# Side-chain substitutions in a minibinder against a DUF2577 domain-containing protein

The site on this DUF2577 domain-containing protein from Bacillota posed a problem of mixed chemistry. A helical minibinder of 78 residues had to cover nonpolar side chains spread over helices and strands while accommodating the charged residues and exposed backbone around them. All structures and effects described here were computed, and none was measured.

Target sequence: MLEIIKQLALDAAEKGADFCVGTVTKAAPLTIRLEEGLELTEAFLVLTEDVLQAEETGSIQIEGGSWRAYRLKRSRALQAGEAVALLRADGGQQYLVLGRVRKEG

Starting binder sequence: SRDERIQVASEFLDLIAAAQSSLTPEESAKLVQGGRDLIAKIRAGGPGPPSPEQEAQLDELDRRLAELEAEDERRARQ

Predicted starting complex, target first:
Amino acid sequence: MLEIIKQLALDAAEKGADFCVGTVTKAAPLTIRLEEGLELTEAFLVLTEDVLQAEETGSIQIEGGSWRAYRLKRSRALQAGEAVALLRADGGQQYLVLGRVRKEG
Amino acid sequence: SRDERIQVASEFLDLIAAAQSSLTPEESAKLVQGGRDLIAKIRAGGPGPPSPEQEAQLDELDRRLAELEAEDERRARQ
Repeated sequence: MLEIIKQLALDAAEKGADFCVGTVTKAAPLTIRLEEGLELTEAFLVLTEDVLQAEETGSIQIEGGSWRAYRLKRSRALQAGEAVALLRADGGQQYLVLGRVRKEG
Repeated sequence: SRDERIQVASEFLDLIAAAQSSLTPEESAKLVQGGRDLIAKIRAGGPGPPSPEQEAQLDELDRRLAELEAEDERRARQ
């Protein structure tokens, strides 16, 4: 899997790094709709480890001690409504899902 | 939107950083150039010039790319 991600990233970078944003329409089976309206099914998608993790930060107090900052990464499937960054690769045959993004409105 | 494109660039640079030890310096240099091209497109895109906040974000992405290039140069000397 790492090798395929490398190959797709290199292919996309060589051809001008064609990036786009999509929205998850279904979590299972995973379906992502691009801004131009095209829907991509799992056959067109390659997920990265970063997109499969959610990060939480905060403060925690343990056993009466001082408050300490923490950062937690955990596995979390993409869910409907989430926006994601995509890199078009393999002549449009594959899209590399880079991570979650915040939509402006 | 430009803000969304900046987030995309940030995610791409994260990918480069995570993959860097698995890439040859030549492969990494290609991805770094892709990142620079993306940043240039974001700056040139419309409407109008980037806001001061957007310029700061783009400058930080430029700094991250420079760090990746420096690491590639260190690896290439080994």

Each design was made from the baseline, the best design up to that point, and compared with it. Target residues are labelled as such, and all others belong to the binder.

## E4Q

In the starting design, E4 on helix 1 lay near the like charge of target E35. E4Q gave a binder predicted to be on par with the baseline and was not kept. Q4 rested against target V21 and E104 and hydrogen-bonded to the backbone of target R102, but these contacts apparently brought no net benefit.

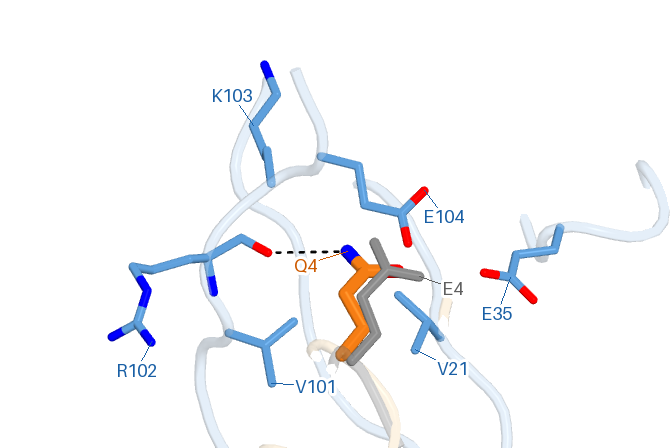
E4Q is shown with the old side chain in gray, the new one in orange and target residues, including V21, E35, R102 and E104, in blue. These views use one predicted model apiece and draw its polar contacts as dashes; the discussion ignores those that don't recur across predictions.

## G34A

G34 in helix 2 only grazed target A13 and A17. The predicted outcome of G34A for target engagement was a large improvement, and this design became the baseline. A34 packed against target A13, while elsewhere L15 reached target L52, and E11 and D14 no longer lay near target D50. The methyl group probably filled a small gap and steadied the helix, outweighing a lost salt bridge between E27 and target K6.

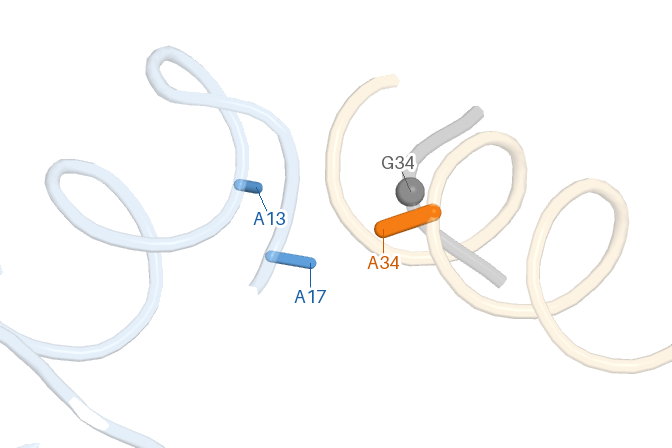
G34A is shown with target A13 and A17.

## Q7L+E11S

On helix 1, Q7 lay against target V101 and R102 and hydrogen-bonded to the latter's backbone, while E11 touched target A85, L98 and G99. Predicted binding under Q7L+E11S was impaired, and the pair was dropped. L7 retained only target V101, and S11 only target L98. A leucine side chain cannot form a hydrogen bond and serine has little reach, so either substitution could have contributed.

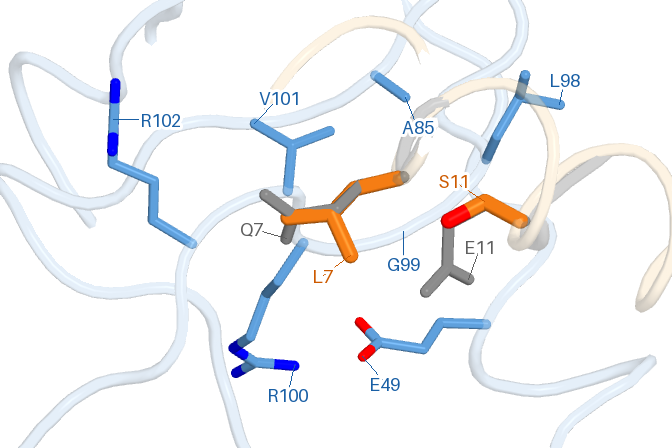
Q7L+E11S is shown with target residues including A85, L98, G99, V101 and R102.

## A18L+L23R+E27M+L38F

A18 on helix 1 contacted target L52, and L23 in the following loop contacted target K6. On helix 2, E27 met target L10 and L38 met target F19. Following A18L+L23R+E27M+L38F, the complex was predicted to be far less stable, and the baseline stood. The binder could not be placed reliably, leaving no new contacts to interpret. Crowding at position 18 or repulsion between R23 and target K6 was conceivable, but neither was tested alone.

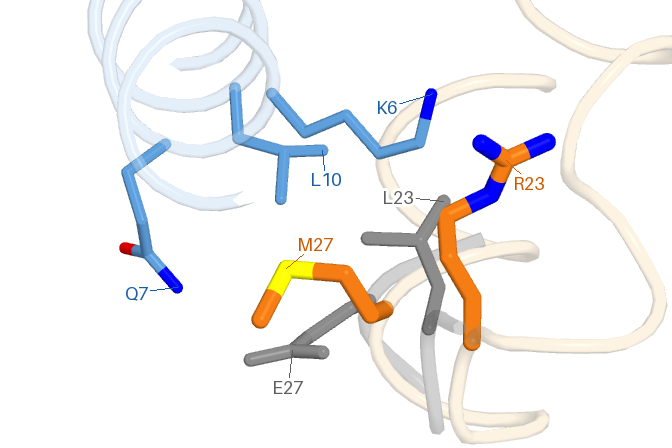
L23R and E27M are shown with target K6, Q7 and L10.

## R5M+A19I

R5 hydrogen-bonded to the backbone of target F19, whereas A19, farther along helix 1, had no persistent partner. With R5M+A19I, the design likely ranked above the baseline as a binder, and both substitutions were carried forward. M5 merely brushed target F19 and V21, but I19 packed against target L2 and K6, and L15 gained target I5. Extended nonpolar contact with the target's first helix seemed the likelier cause, although the substitutions were not separated.

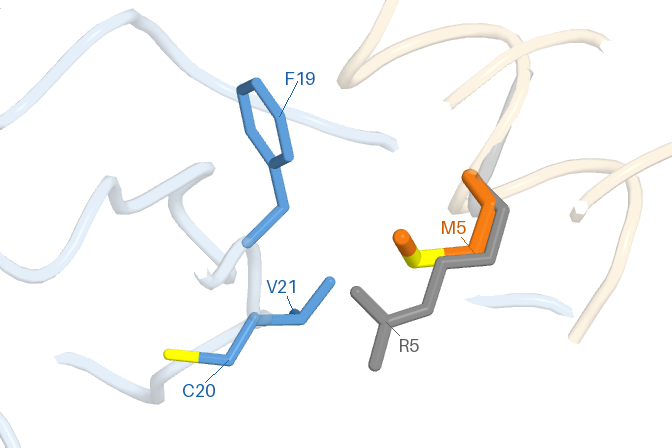
R5M is shown with target F19, C20 and V21.

## E67A

E67 on helix 3 made no lasting contact with the target. E67A left predicted binding level with the baseline and was not adopted at this step. A67 was equally detached, consistent with a position outside the interface, although A18 lost contact with target L52.

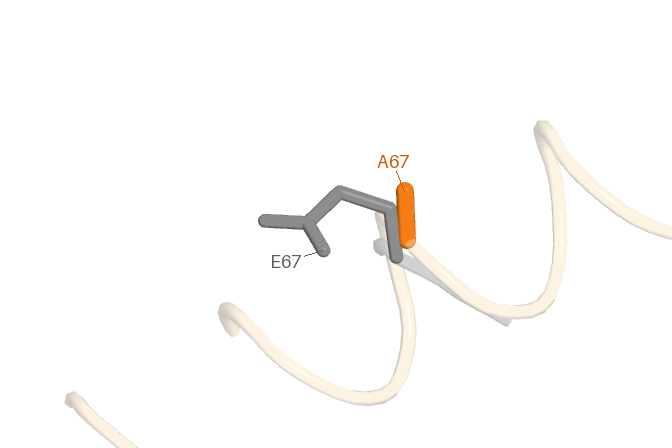
E67A is shown with no target residue near enough to draw.

## L15F+G48Q

L15 on helix 1 sat among target I5, T48 and L52, while the loop residue G48 had no regular partner. The expected outcome of L15F+G48Q for target engagement was essentially no change, so the baseline remained. F15 kept the leucine's contacts and added target A9 and L98, and Q48 stayed unengaged. However, F12 lost target L87 and I19 lost target K6, suggesting that the ring gained its packing at its neighbours' expense.

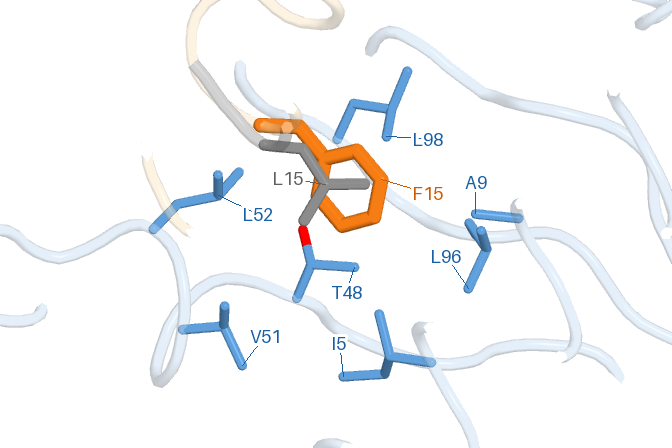
L15F is shown with target residues including I5, A9, T48, L52 and L98.

## V8T

V8 on helix 1 rested on the target strand residues F19 and A85. Modelled binding under V8T was preserved, and valine was retained. T8 touched the same residues, probably because threonine shares valine's branched shape and its hydroxyl could be accommodated.

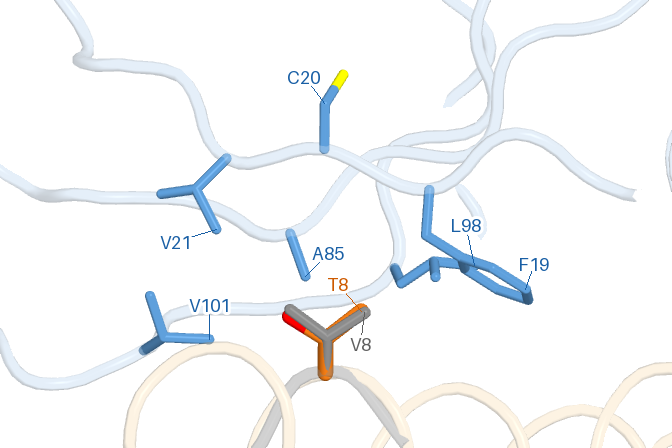
V8T is shown with target residues including F19 and A85.

## L38F

L38 on helix 2 leaned against target F19. Following L38F, the complex was predicted to be about equally stable, and leucine stayed. F38 met the same target residue and no other, so pairing the aromatic rings appeared to offer nothing beyond the aliphatic contact.

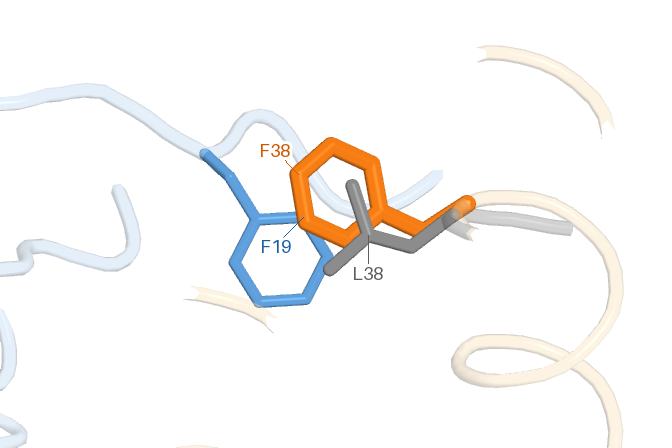
L38F is shown with target F19.

## E11L+D14S+L65A+E67A

E11 lay over target L98 and G99, and D14 was in marginal contact with target L52. L65 and E67 on helix 3 had no consistent target partners. With E11L+D14S+L65A+E67A, the design likely ranked above the baseline as a binder and replaced it.

L11 covered the same residues as the glutamate, while S14, A65 and A67 made no sustained contact and A18 lost target L52. The contacts therefore did not explain the gain. Removing a carboxylate from a nonpolar surface may have lowered the cost of shedding water, but no substitution could be credited individually.

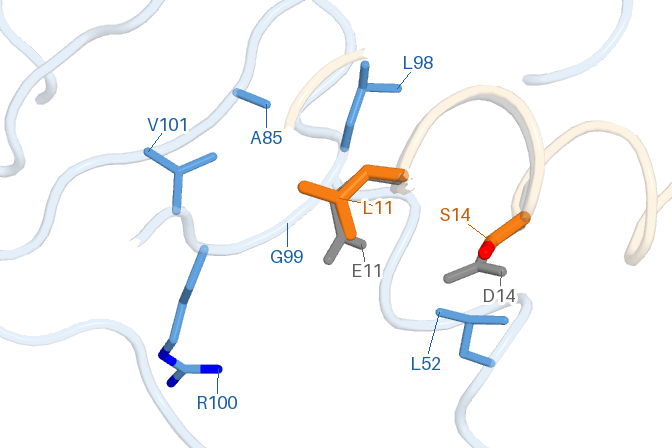
E11L and D14S are shown with target residues including L52, L98 and G99.

## L11K+E27D+L31P+A34S

L11 covered target L98 and G99. Along helix 2, E27 touched target L10, L31 touched target A9 and L10, and A34 touched target A13. L11K+E27D+L31P+A34S was predicted to give a poorer binder than the baseline and was discarded.

K11 and D27 kept their partners, but P31 exchanged target A9 and L10 for target A13, and S34 only skimmed target A13, A17 and F19. Proline lacks the backbone amide hydrogen that a helix relies on, and serine is more polar than alanine. Disturbed packing of helix 2 was thus a plausible cause, although it was not isolated.

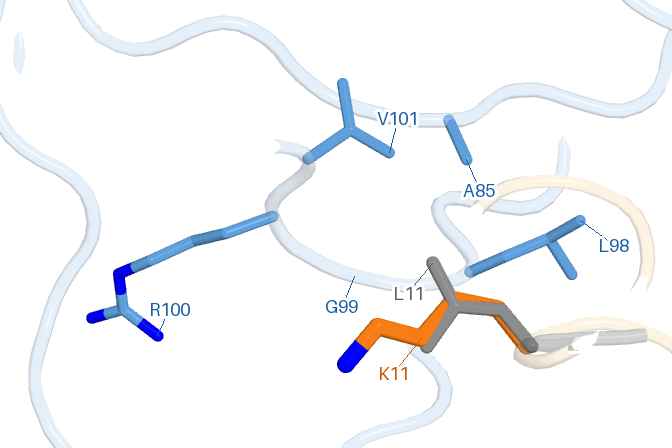
L11K is shown with target residues including L98 and G99.

## F12Y

F12 on helix 1 packed against target F19 and L87. The computed effect of F12Y on target engagement was negligible, and the substitution was not kept. Y12 held the same contacts, suggesting that the ring did the packing and the added hydroxyl was tolerated.

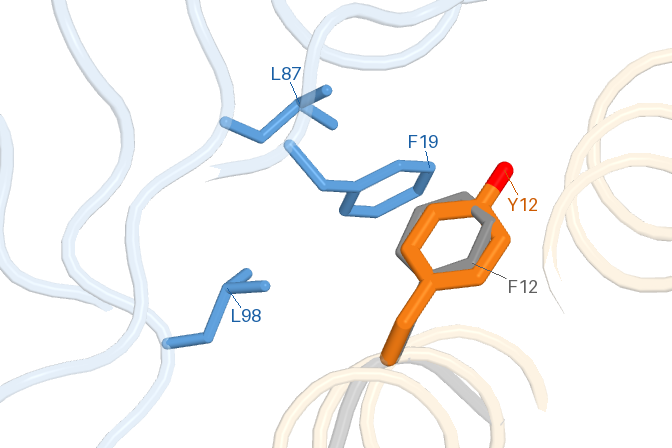
F12Y is shown with target F19, L87 and L98.

## E4M+L11Q

In this baseline, E4 formed a salt bridge with target K103, and L11 lay on target L98 and G99. Predicted binding under E4M+L11Q was preserved, leaving the baseline in place. M4 traded the salt bridge for packing against target V21 and K103. Q11 kept the leucine's partners and hydrogen-bonded to the backbone of target R100, which may have offset the cost of placing a polar group there.

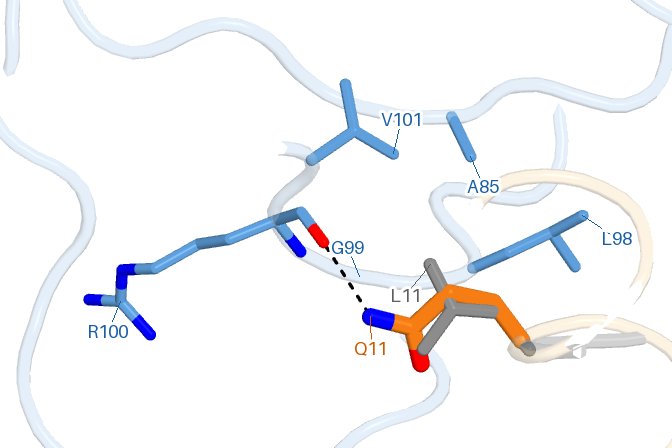
L11Q is shown with target residues including L98, G99 and R100.

## L38F in the baseline carrying L11

L38 still contacted target F19 when L38F was applied to this later baseline. The modelled complex was about as stable as before, and the substitution was again left out. F38 simply took over the contact with target F19, supporting the inference that either nonpolar side chain could serve.

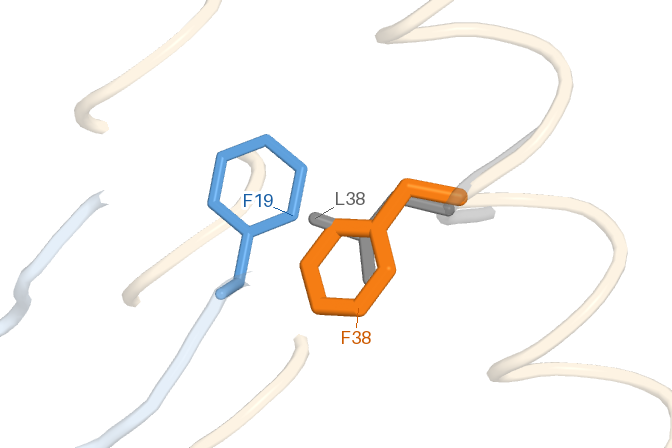
L38F is shown beside target F19.

## S1Y

S1, at the binder's amino terminus, made only glancing contact with target E104. With S1Y, the design likely ranked far below the baseline as a binder and was set aside. Y1 found no stable partner, and F12 gained target L98. These small changes did not account for so large a loss.

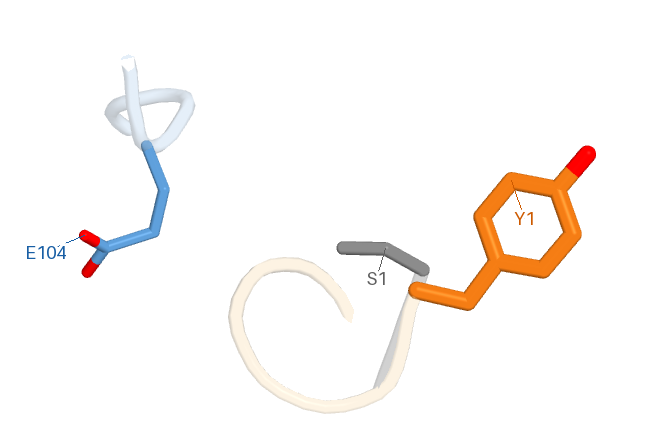
S1Y is shown with target E104.

## L11M+S22E

L11 rested on target L98 and G99, while S22, at the end of helix 1, packed against target K6 and hydrogen-bonded to it through the binder backbone. L11M+S22E yielded a binder expected to be poorer than the baseline and was not retained.

M11 extended its contacts to target R100 and V101. E22 kept the hydrogen bond but shifted its packing to target L2, and L15 lost target T48. The longer side chains may have unsettled helix 1, although the contacts did not establish which substitution was responsible.

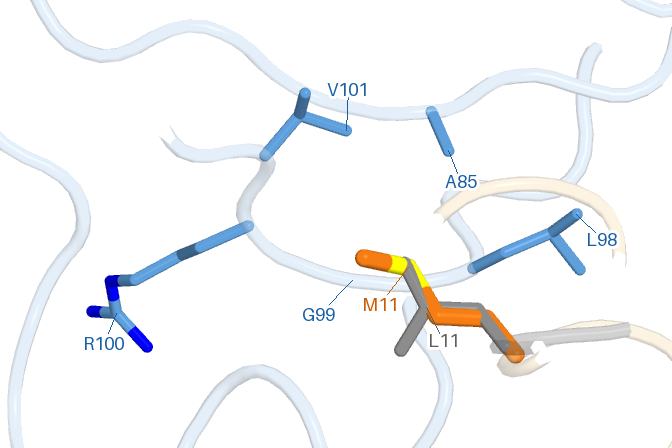
L11M is shown with target A85, L98, G99, R100 and V101.

## E27D

E27 on helix 2 lay against target L10. The predicted outcome of E27D for target engagement was no appreciable change, and glutamate was kept. The shorter D27 still reached target L10, as K30 now did too. This tolerance suggested that E27D alone had not caused the earlier loss with L11K+E27D+L31P+A34S.

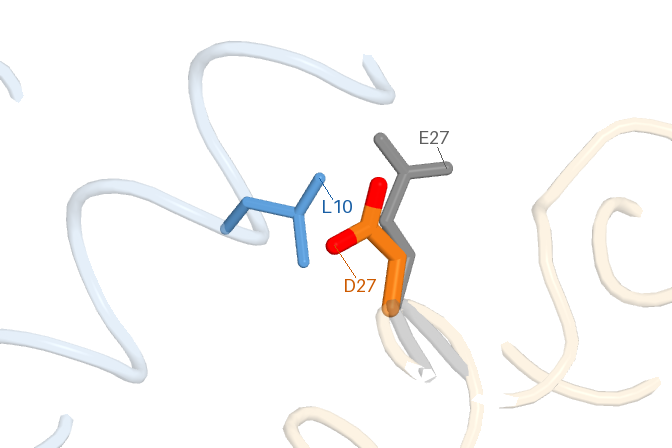
E27D is shown with target L10.

## L11R+E26R

L11 contacted target L98 and G99, whereas E26 on helix 2 had no steady partner. Computed binding under L11R+E26R was preserved, and the baseline was unchanged. R11 kept those contacts, added target A85 and hydrogen-bonded to the backbone of target R100, while R26 remained unengaged. Arginine's aliphatic stem probably stood in for leucine while its polar end found a backbone partner.

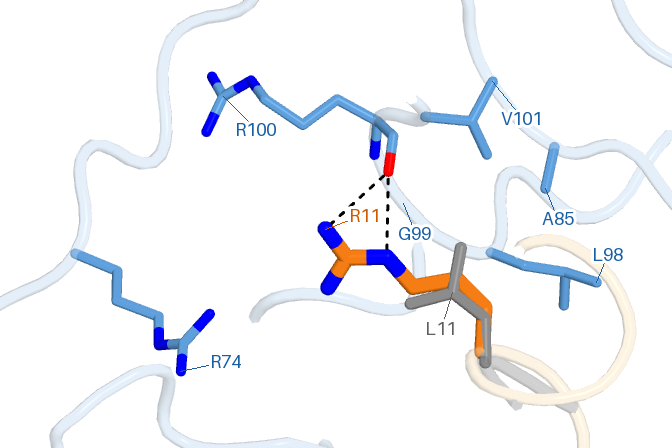
L11R is shown with target residues including A85, L98, G99 and R100.

## R5M+E11L+D14S+A19I+G34A+L65A+E67A

The best design overall combined G34A, R5M+A19I and E11L+D14S+L65A+E67A. It was predicted to bind far better than the starting design, and its interface was modelled with confidence.

Final binder sequence: SRDEMIQVASLFLSLIAAIQSSLTPEESAKLVQAGRDLIAKIRAGGPGPPSPEQEAQLDELDRRAAALEAEDERRARQ

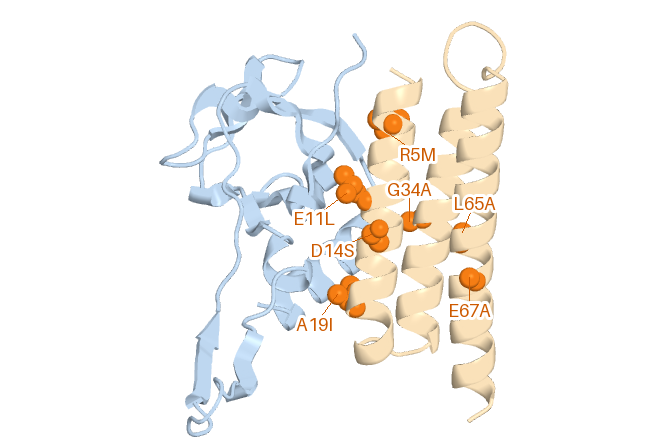
The final complex is shown with the target in pale blue, the binder in pale orange and the side chains that differ from the start as orange spheres.

The predictions favored a largely nonpolar face on helix 1, with V8 and F12 around target F19, A85 and L87, L15 against target I5 and T48, and I19 against target L2, K6 and V51. Threonine at position 8 and tyrosine at position 12 were tolerated. Over target L98 and G99, position 11 appeared to suit a non-acidic side chain with some reach, either leucine or a glutamine or arginine able to bond to the target backbone. Polar contacts flanked this face, joining E4 to target K103, Q7 to the backbone of target R102, and the backbone of S22 to target K6, although E4 was replaceable.

On helix 2, the predictions favored alanine over glycine at position 34 opposite target A13, the clearest gain from a single substitution. The preferred designs also kept L31 against target A9 and L10, and either leucine or phenylalanine served at position 38. Larger aromatic residues at positions 15 and 38 brought no evident advantage. The predictions argued against tyrosine at position 1 and, less certainly because these came in combinations, against losing the Q7 hydrogen bond, serine at position 11 or 34, proline at position 31, L11M+S22E, and the set containing A18L and L23R.